The target is a DUF2442 domain-containing protein from Bacteria; DUF marks a domain of unknown function. The binder is a nanobody, a single antibody domain that reaches its target mainly through three loops: CDR1, CDR2 and CDR3. Every structure and every outcome described here comes from computation, and none has been measured.

Target sequence: MKWQEWTSAADNASLWQGREEKGLLKAEHLSDYVLRLWFQDGLDVSLYELDFYPLVVEENPGGVFAPLKDKERFQQVRGEYALIWPNPETGAYDEHAIDIAPECVRFFCERYGNPLKVAEKRMAPS
Starting binder sequence: QVQLQESGGGLVMTGGSLRLSCAVSGRFFFMYIIAWFRQAPGKEREFVSGMSGVGGRTYSADSVKDRFTISRDKTKNTVYLQMNSLKPEDTAVYYCAAAFASARRRLTSVSEVDYWGQGTQVTVSS

The two are predicted to dock like this:
């Protein structure tokens, strides 16, 4: 499913519905631009895999993701409430780090991600 | 990328009201957080009011917080600035500004803006 299809009015209307409270628990780099992503849903945990190539490389809004076209930089992702990559100038997760708001990440996961089953709920959310 | 089109500026008497509109278009326009800035003659461009990408929270400069209200019509992809109790010192070119949704950035500084609109003139006469 191409990300161009996200520009429909129906997709736009759903962007804000119920996503503000669903922060990101964890992100894991799998390969290339593919991440595995865990979200807190009350007592439950939701798990997705999502290819970020369309957002990071193709769309690259405002040019903000240009440093992440380097896959080694993309791999340095952290999932701590938001998706965060190091500041390309300092290498630190500082106030100029590259990030994506958690509600946007969740929306992308729900529309274009591959939902996975969480094998068992034995861990508390980190 | 995203495009911003301001409208609604004009001439108004002291104490009057105006509503500015910012039509947001382009790919992924629904993922952008929007703020209003203004520039009076001979002054630097300054933050007026904005919406954060997290939770839709609004923020306003102290000088306008009791008089100006920012809002968004998600169905029309339009952000509004309702300006009440206008004063001559509110005379300025008003700019719509956008940044891709971030958990770290709030559009309260010019350096945080990814895209600018063309501006709309507001003139408040005594």
């Amino acid at each position: 499913m191409k990300w161009q299809e996200w520009t429909s009015a129906a997709d736009n209307a759903s962007l804000w519905q119920g996503r503000e409270e669903k922060g990101l628990l964890k992100a894991e780099h799998l390969s290339d631009y593919v991440l595995r992503l865990w979200f807190q849903d009350g007592l439950d945990v939701s798990l997705y895999e999502l290819d970020f190539y369309p957002l990071v490389v193709e769309e690259n809004p405002g040019g903000v993701f240009a440093p992440l076209k380097d896959k080694e930089r993309f791999q340095q992702v952290r999932g701590e409430y938001a998706l965060i990559w190091p500041n390309p100038e300092t290498g630190a997760y500082d106030e100029h780090a590259i990030d994506i708001a958690p509600e946007c990440v969740r929306f992308f996961c729900e529309r274009y991600g591959n939902p996975l089953k969480v094998a068992e709920k034995r861990m508390a959310p980190s | 990328q995203v495009q911003l089109q301001e409208s609604g500026g004009g001439l108004v008497m002291t104490g009057g009201s105006l509503r500015l509109s910012c039509a947001v278009s382009g790919r992924f326009f629904f993922m952008y957080i929007i703020a209003w800035f203004r520039q009076a003659p001979g002054k630097e461009r300054e933050f007026v009011s904005g919406m954060s990408g997290v939770g839709g929270r609004t923020y306003s400069a102290d000088s306008v917080k009791d008089r100006f209200t920012i809002s968004r019509d998600k169905t029309k992809n339009t952000v509004y600035l309702q300006m009440n109790s206008l004063k001559p010192e509110d005379t300025a070119v008003y700019y719509c500004a956008a940044a891709f949704a971030s958990a770290r950035r709030r559009l309260t500084s010019v350096s945080e803006v990814d895209y600018w609109g063309q501006g709309t003139q507001v003139t408040v006469s005594s």

Binder residues are numbered straight along the chain, not by an antibody scheme. In the starting pose, CDR1 lies against helical parts of the target: binder F28 packs on target W3, E59 and F108, binder F30 on target W6, N12 and F107, and binder R27 forms a salt bridge with target E59. In CDR2, V54 meets target E103. In CDR3, F100 sits among target L55, P61, F65 and F108, the backbones of binder A101 and target A101 hydrogen-bond to each other, and the Y115 side chain hydrogen-bonds to the backbone of target G62. Each design below is compared with the current lead, the best design so far, and replaces it only if it scores above it.

Problem: The first design makes three changes in CDR1, R to E at position 27, F to K at position 28 and F to S at position 29, and one in CDR3, Y to F at position 115. What happens when a charge is reversed and two aromatic rings are removed?

Solution: It scores far below the current lead, which stays. The lead's R27 pairs with target E59, F28 packs on W3, E59 and F108, F29 packs on N12, and Y115 bonds to the backbone of G62. The prediction settles on no reliable placement for the replacements. One likely factor is that E27 sets a negative charge near the negative E59.

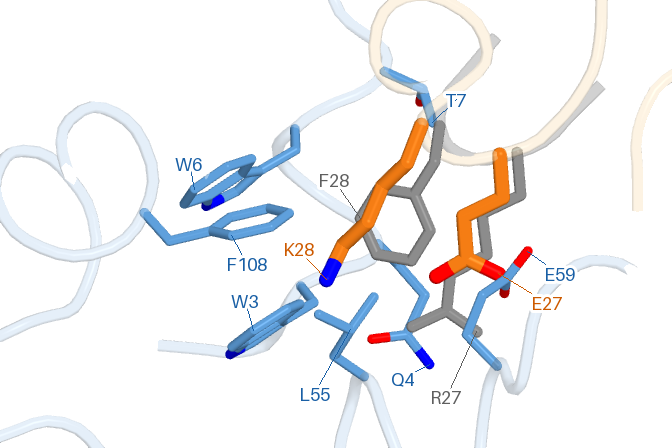
R27E and F28K laid onto the earlier pose, near target W3, L55, E59 and F108; old side chains are gray, new ones orange and target residues blue. Only one of the repeated predictions is pictured each time, with dashes for its possible hydrogen bonds; only those that persist from model to model count as bonds in the text.

Problem: Two CDR2 changes, G to R at position 53 and V to M at position 54, join two in CDR3, F to M at position 100 and Y to D at position 115. Can a flexible, greasy side chain stand in for a ring at 100?

Solution: This design scores below the lead, so nothing is carried forward. F100 had packed on target L55, P61, F65 and F108, V54 on E103, and Y115 had held the G62 backbone; G53 made little contact. None of the four new residues is placed with confidence. Methionine is apolar but has no aromatic ring, which may matter at 100, though the four changes can't be separated.

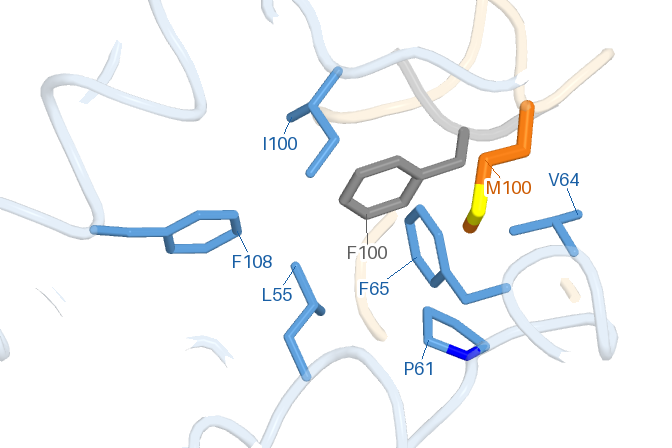
F100M, with target L55, P61, F65 and F108 among the residues drawn.

Problem: Now G to I at position 53 and G to S at position 55 alter CDR2, while F to Y at position 100 adds a hydroxyl to the CDR3 ring. Does a polar group belong there?

Solution: The design scores above the lead and replaces it. Y100 packs on target P61, V64 and F65, and its side chain gains a hydrogen bond to the backbone of D99. I53 and S55 make only slight contact. Tyrosine probably helps by keeping the ring while adding a polar group, but the whole pose shifts, and R27 trades its E59 salt bridge for a bond to the W3 backbone, so the credit stays shared.

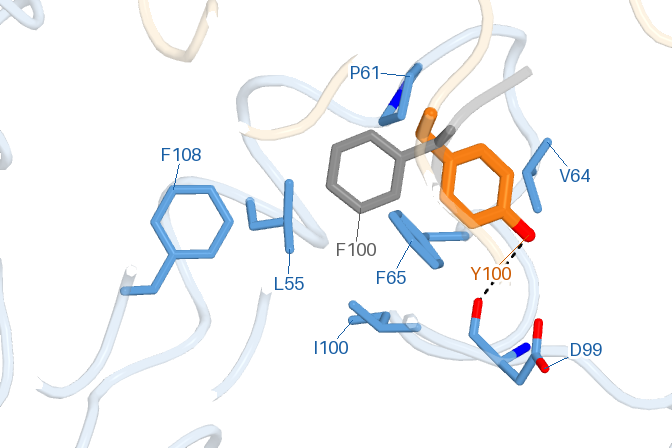
F100Y, with target P61, V64, F65 and D99 among the residues drawn.

Problem: In CDR1, F to I at position 30 and M to L at position 31 swap one apolar residue for another; in CDR3, A to S at position 103 adds a small hydroxyl. Are such mild changes safe?

Solution: Not together: the design scores below the current lead. I30 keeps target W6 and F107, loses L15 and gains F108. L31 exchanges L55 and P61 for F65 and C104, keeping F108. S103 keeps its backbone bond to D99 and adds packing on Y81. Elsewhere, Y32 loses E59 and P61, and S102 loses its hydrogen bond to D99. Those lost polar contacts may outweigh the new packing.

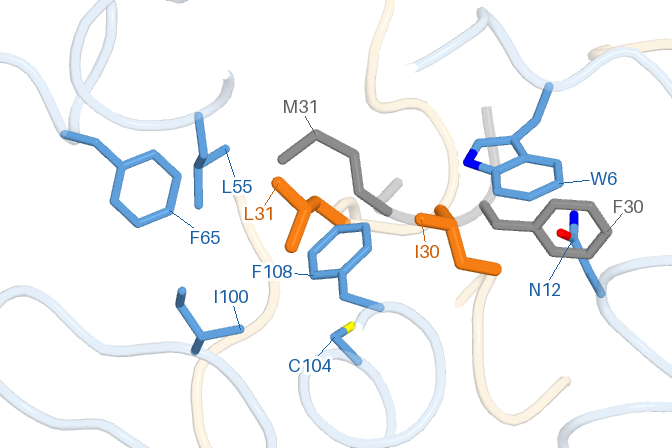
F30I and M31L, with target W6, L55, F65, C104 and F108 among the residues drawn.

Problem: One change keeps a positive charge in CDR1, R to K at position 27. The other removes a side chain late in CDR3, D to G at position 114. Is charge alone enough at 27?

Solution: The result scores below the lead. R27 had bridged to target E58 and bonded to the W3 backbone; K27 bridges to E59 instead and loses the W3 bond. G114 no longer packs on G62, and F29 and Y32 lose contacts too. Lysine has fewer nitrogen groups to share than arginine, a plausible but unisolated cost.

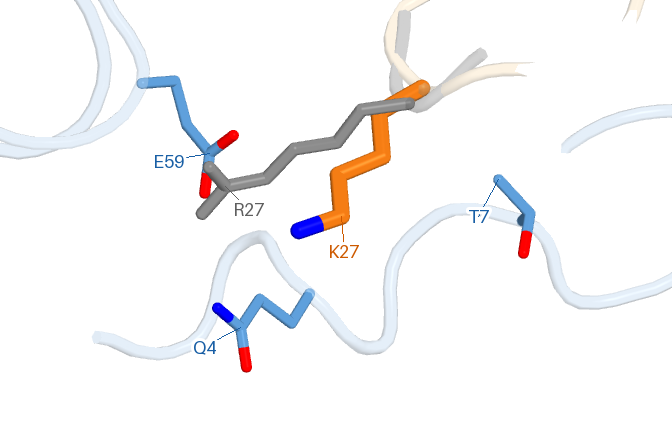
R27K, with the old binder laid onto the new pose, near target Q4, T7 and E59.

Problem: F to I at position 30 returns in CDR1, now with three CDR3 changes: A to M at position 101, A to D at position 103 and R to I at position 104. How does CDR3 take a new negative charge and the loss of a positive one?

Solution: Badly, scoring far below the current lead. There, R104 forms a salt bridge with target D99 and bonds to the backbones of E95 and A97, while A101 and A103 make backbone hydrogen bonds to A101 and D99. No trustworthy pose emerges for the variant. D103 would probably be repelled by D99, and I104 has no charge to offer it.

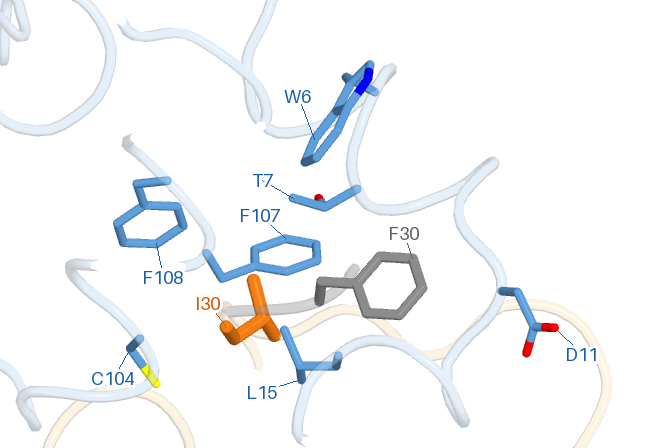
F30I, with target W6, L15, F107 and F108 among the residues drawn.

Problem: This design takes F to R at position 29 in CDR1, V to N at position 54 in CDR2 and R to Y at position 105 in CDR3. Can polar groups replace apolar ones in the first two loops?

Solution: It scores far below the lead, and the prediction is unsure where the new residues go. F29 had packed on target W6, and V54 on E103, C104 and F107; R105 had scarcely met V64. Polar asparagine is probably a poor match for C104 and F107, though it can't be blamed alone.

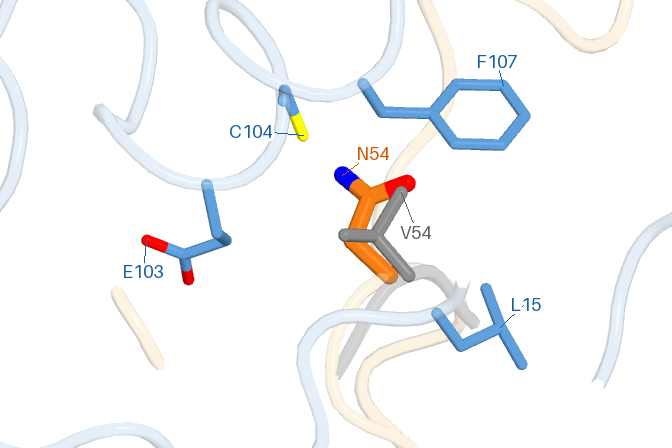
V54N laid onto the earlier pose, near target L15, E103, C104 and F107.

Problem: Three changes fall in CDR3: A to N at position 101, S to N at position 102 and D to E at position 114. Does the loop tolerate slightly larger polar residues?

Solution: Here too the design scores below the current lead. N101 loses the backbone pairing with target A101, N102 still packs on D99 but loses its hydrogen bond, and E114 drops its contact with G62. R27 moves its salt bridge from E58 to E59. The bulkier asparagine may disturb the close approach at 101.

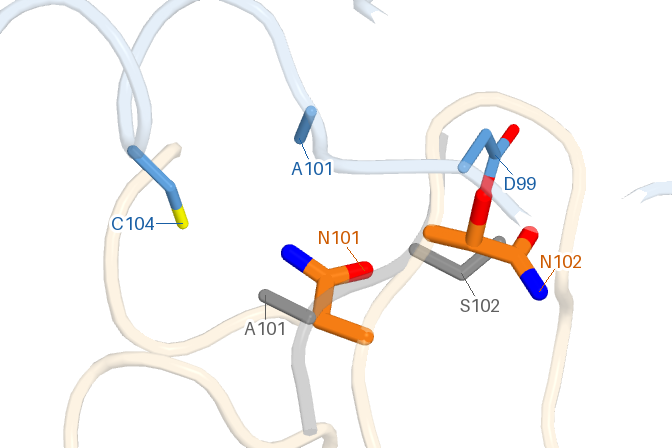
A101N and S102N, near target D99, A101 and C104.

Problem: F to P at position 30 puts a rigid residue in CDR1, and S to R at position 52 adds a charge to CDR2. In CDR3, A to S at position 103 comes with R to K at position 104. What do these four do together?

Solution: They score above the lead, and all four are carried forward. P30 keeps target W6, L15 and F107. R52, where serine had no steady contact, forms a salt bridge with E103. S103 keeps its backbone bond to D99 and adds a second hydrogen bond to that residue. K104 gives up the D99 salt bridge for the D94 backbone and packing on E95. The new opposite-charge pair at R52 is a likely contributor.

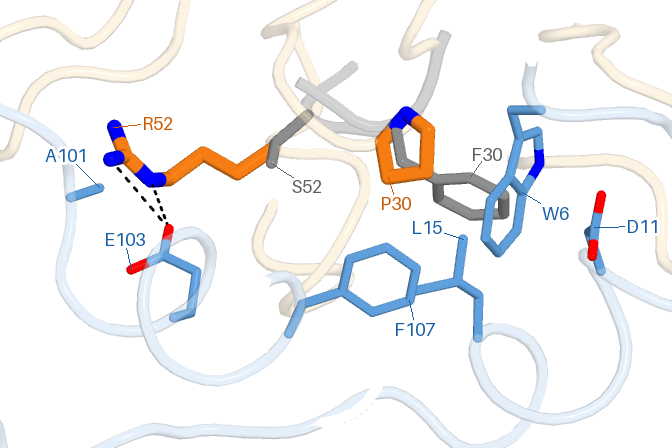
F30P and S52R, with target W6, L15, E103 and F107 among the residues drawn.

Problem: Next come F to Y at position 29 in CDR1, and K to P at position 104 and Y to K at position 115 in CDR3. Which matters more at 104, charge or stiffness?

Solution: The design scores far below the current lead. F29 had packed on target W6, K104 had bonded to the D94 backbone and packed on E95, and Y115 had bonded to the G62 backbone. The model can't place their replacements reliably. Proline has no charge to offer near the acidic D94 and E95, which may be part of the trouble.

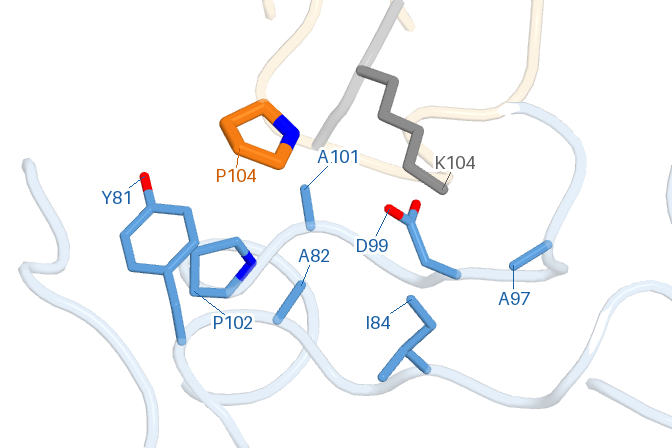
K104P laid onto the earlier pose, with target Y81, A97 and D99 among the residues drawn.

Problem: CDR1 takes F to I at position 28 and P to L at position 30; CDR3 takes A to S at position 101 and S to G at position 102. Will other apolar residues do in CDR1?

Solution: The combination scores far below the lead. F28 had packed on target W3 and E59, P30 on W6, L15 and F107, and S102 on D99, while A101 paired through its backbone with A101. No dependable pose replaces these contacts. Isoleucine lacks the ring that F28 set against W3, a probable loss among four changes.

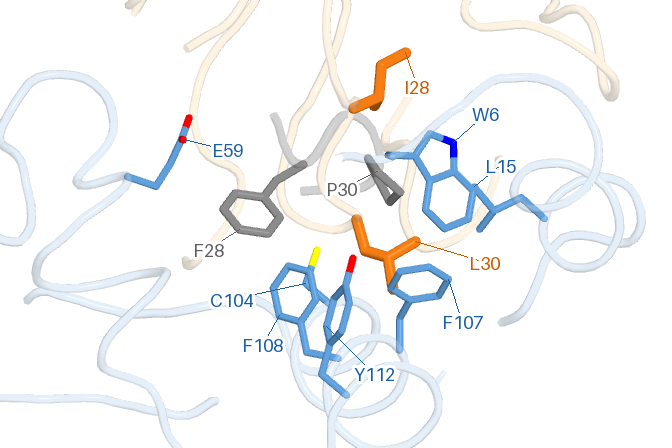
P30L and F28I laid onto the earlier pose, with target W6, L15, E59 and F107 among the residues drawn.

Problem: P to I at position 30 is joined by K to R at position 104 and Y to F at position 115. The last removes only a hydroxyl. Is it missed?

Solution: The design scores below the current lead, although much of its interface survives. I30 keeps target W6, L15 and F107 and adds F108. R104 keeps the D94 backbone bond and gains a salt bridge with D99. F115, however, only packs on G62, without the hydrogen bond to its backbone, and F29 loses W6. The missing hydroxyl is a reasonable suspect.

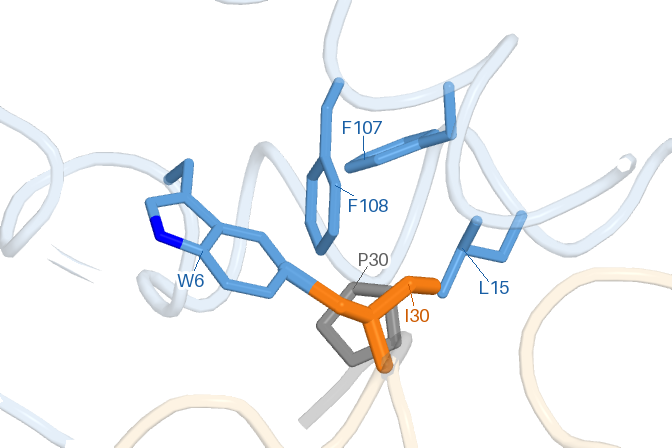
P30I, near target W6, L15, F107 and F108.

Problem: Only two changes this time: F to R at position 28 in CDR1 and R to K at position 52 in CDR2. Can a charge replace the ring while another charge is kept?

Solution: It scores far below the lead. F28 had packed on target W3 and E59, and R52 had bridged to E103; neither replacement has a confident placement. Since K52 keeps its positive charge, the swap of an aromatic ring for a charged chain at 28 looks the likelier cause, but the pair isn't separated.

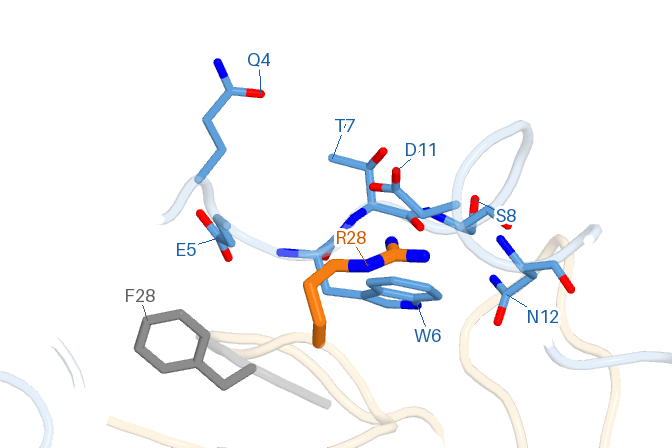
F28R laid onto the earlier pose, with target Q4, E5, W6 and N12 among the residues drawn.

Problem: M to L at position 31 comes back in CDR1, now with V to A at position 54 in CDR2. Both shorten or trim an apolar side chain. Does less bulk help or hurt?

Solution: The design scores above the current lead and takes its place. L31 packs on target F65 and F108, leaving L55 and P61. A54 gains a backbone hydrogen bond to W16 and packs on E103 and C104, but not F107. Several framework and CDR1 contacts disappear, so the contacts don't clearly explain the gain.

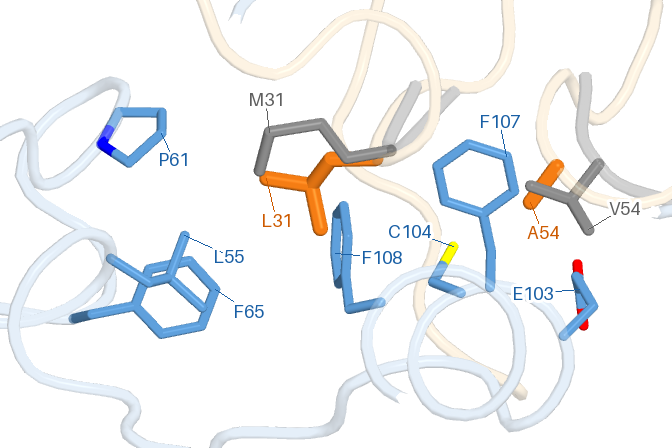
M31L and V54A, with target F65, E103, C104 and F108 among the residues drawn.

Problem: G to R at position 26 adds a charge at the edge of CDR1, while A to G at position 99 and V to P at position 110 alter CDR3. Is there a partner for another arginine?

Solution: There is, and the design scores above the lead, becoming the new one. R26 packs on target E59 and forms a salt bridge with it, where glycine had only grazed E5. Neither 99 nor 110 touches the target steadily before or after. Y32 regains E59 and P61, while R27 loses the W3 backbone. Opposite charges at R26 and E59 are the plainest explanation.

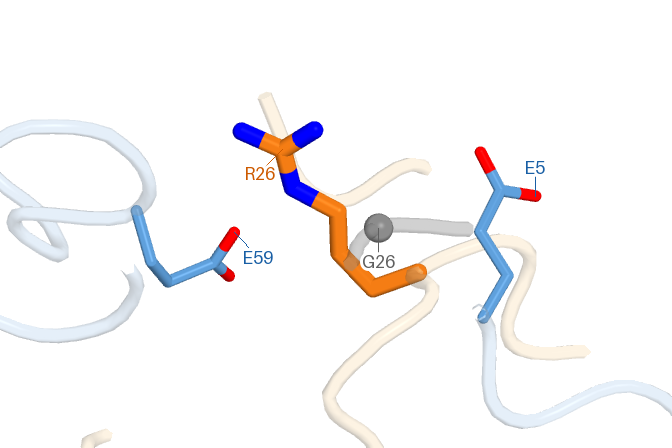
G26R, near target E5 and E59.

Problem: F to E at position 28 and L to W at position 31 change CDR1; Y to R at position 100 and S to K at position 103 change CDR3. Can these central positions accept charge and bulk?

Solution: The design scores far below the current lead, which remains. F28 had packed on target W3, P54, L55 and E59, L31 on L55, P61 and F108, and Y100 on P61, V64, F65 and I100, with a bond to the D99 backbone. S103 had bonded to D99. The new residues find no settled pose. E28 would probably be repelled by E59, one likely problem among four changes.

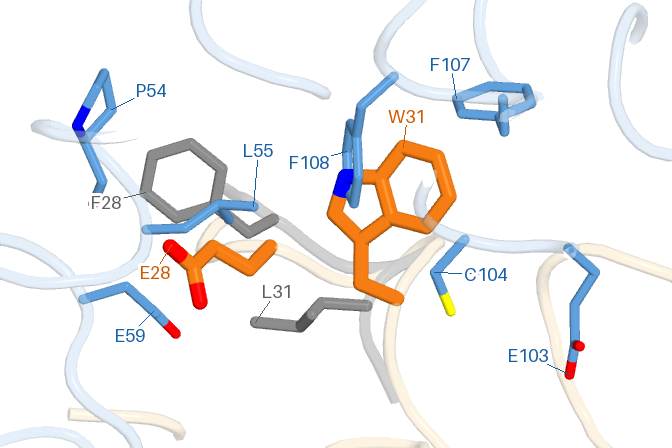
L31W and F28E laid onto the earlier pose, with target P54, L55, E59 and F108 among the residues drawn.

The overall best is therefore the design with R26, A99G and V110P added to the earlier gains. It scores far above the starting design, and its predicted interface is confident.

Final binder sequence: QVQLQESGGGLVMTGGSLRLSCAVSRRFFPLYIIAWFRQAPGKEREFVSGMRIASGRTYSADSVKDRFTISRDKTKNTVYLQMNSLKPEDTAVYYCAAGYASSKRRLTSPSEVDYWGQGTQVTVSS

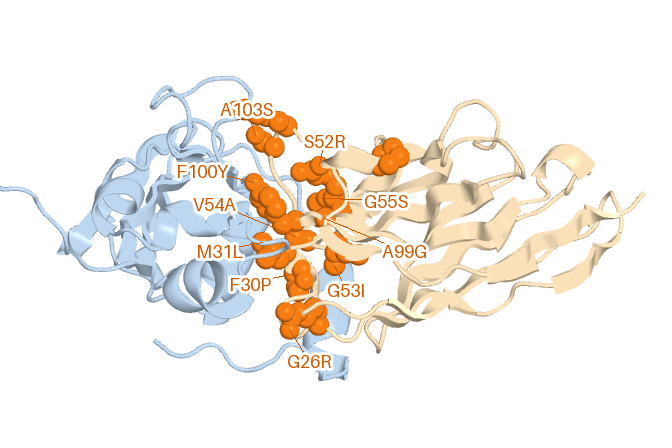
The whole final complex, with the target pale blue, the binder pale orange and the side chains that differ from the start shown as orange spheres.

What does this target want from a binder? The predictions favor positive charge facing its acidic residues: arginine at binder positions 26 and 27, near target E58 and E59, and at 52, near E103. They favor phenylalanine at 28 and 29, beside target W3 and W6, since every replacement tried there fell in a losing group. At 30, proline sits in the winning designs; isoleucine and leucine appear only in losing ones. Leucine at 31 and alanine at 54 won together, but leucine had also lost in other company, so its value depends on context.

In CDR3, tyrosine at 100 is favored for pairing a ring with a polar group, and tyrosine at 115 for its bond to the G62 backbone. Small residues suit 101 to 103, near target D99 and A101, and a positive residue suits 104, with lysine in the lead. The things to avoid are negative charge near E59 or D99, charge in place of the ring at 28 or 100, and bulk at 101. Most of these lessons come from grouped changes, so they're best treated as predictions to test one position at a time.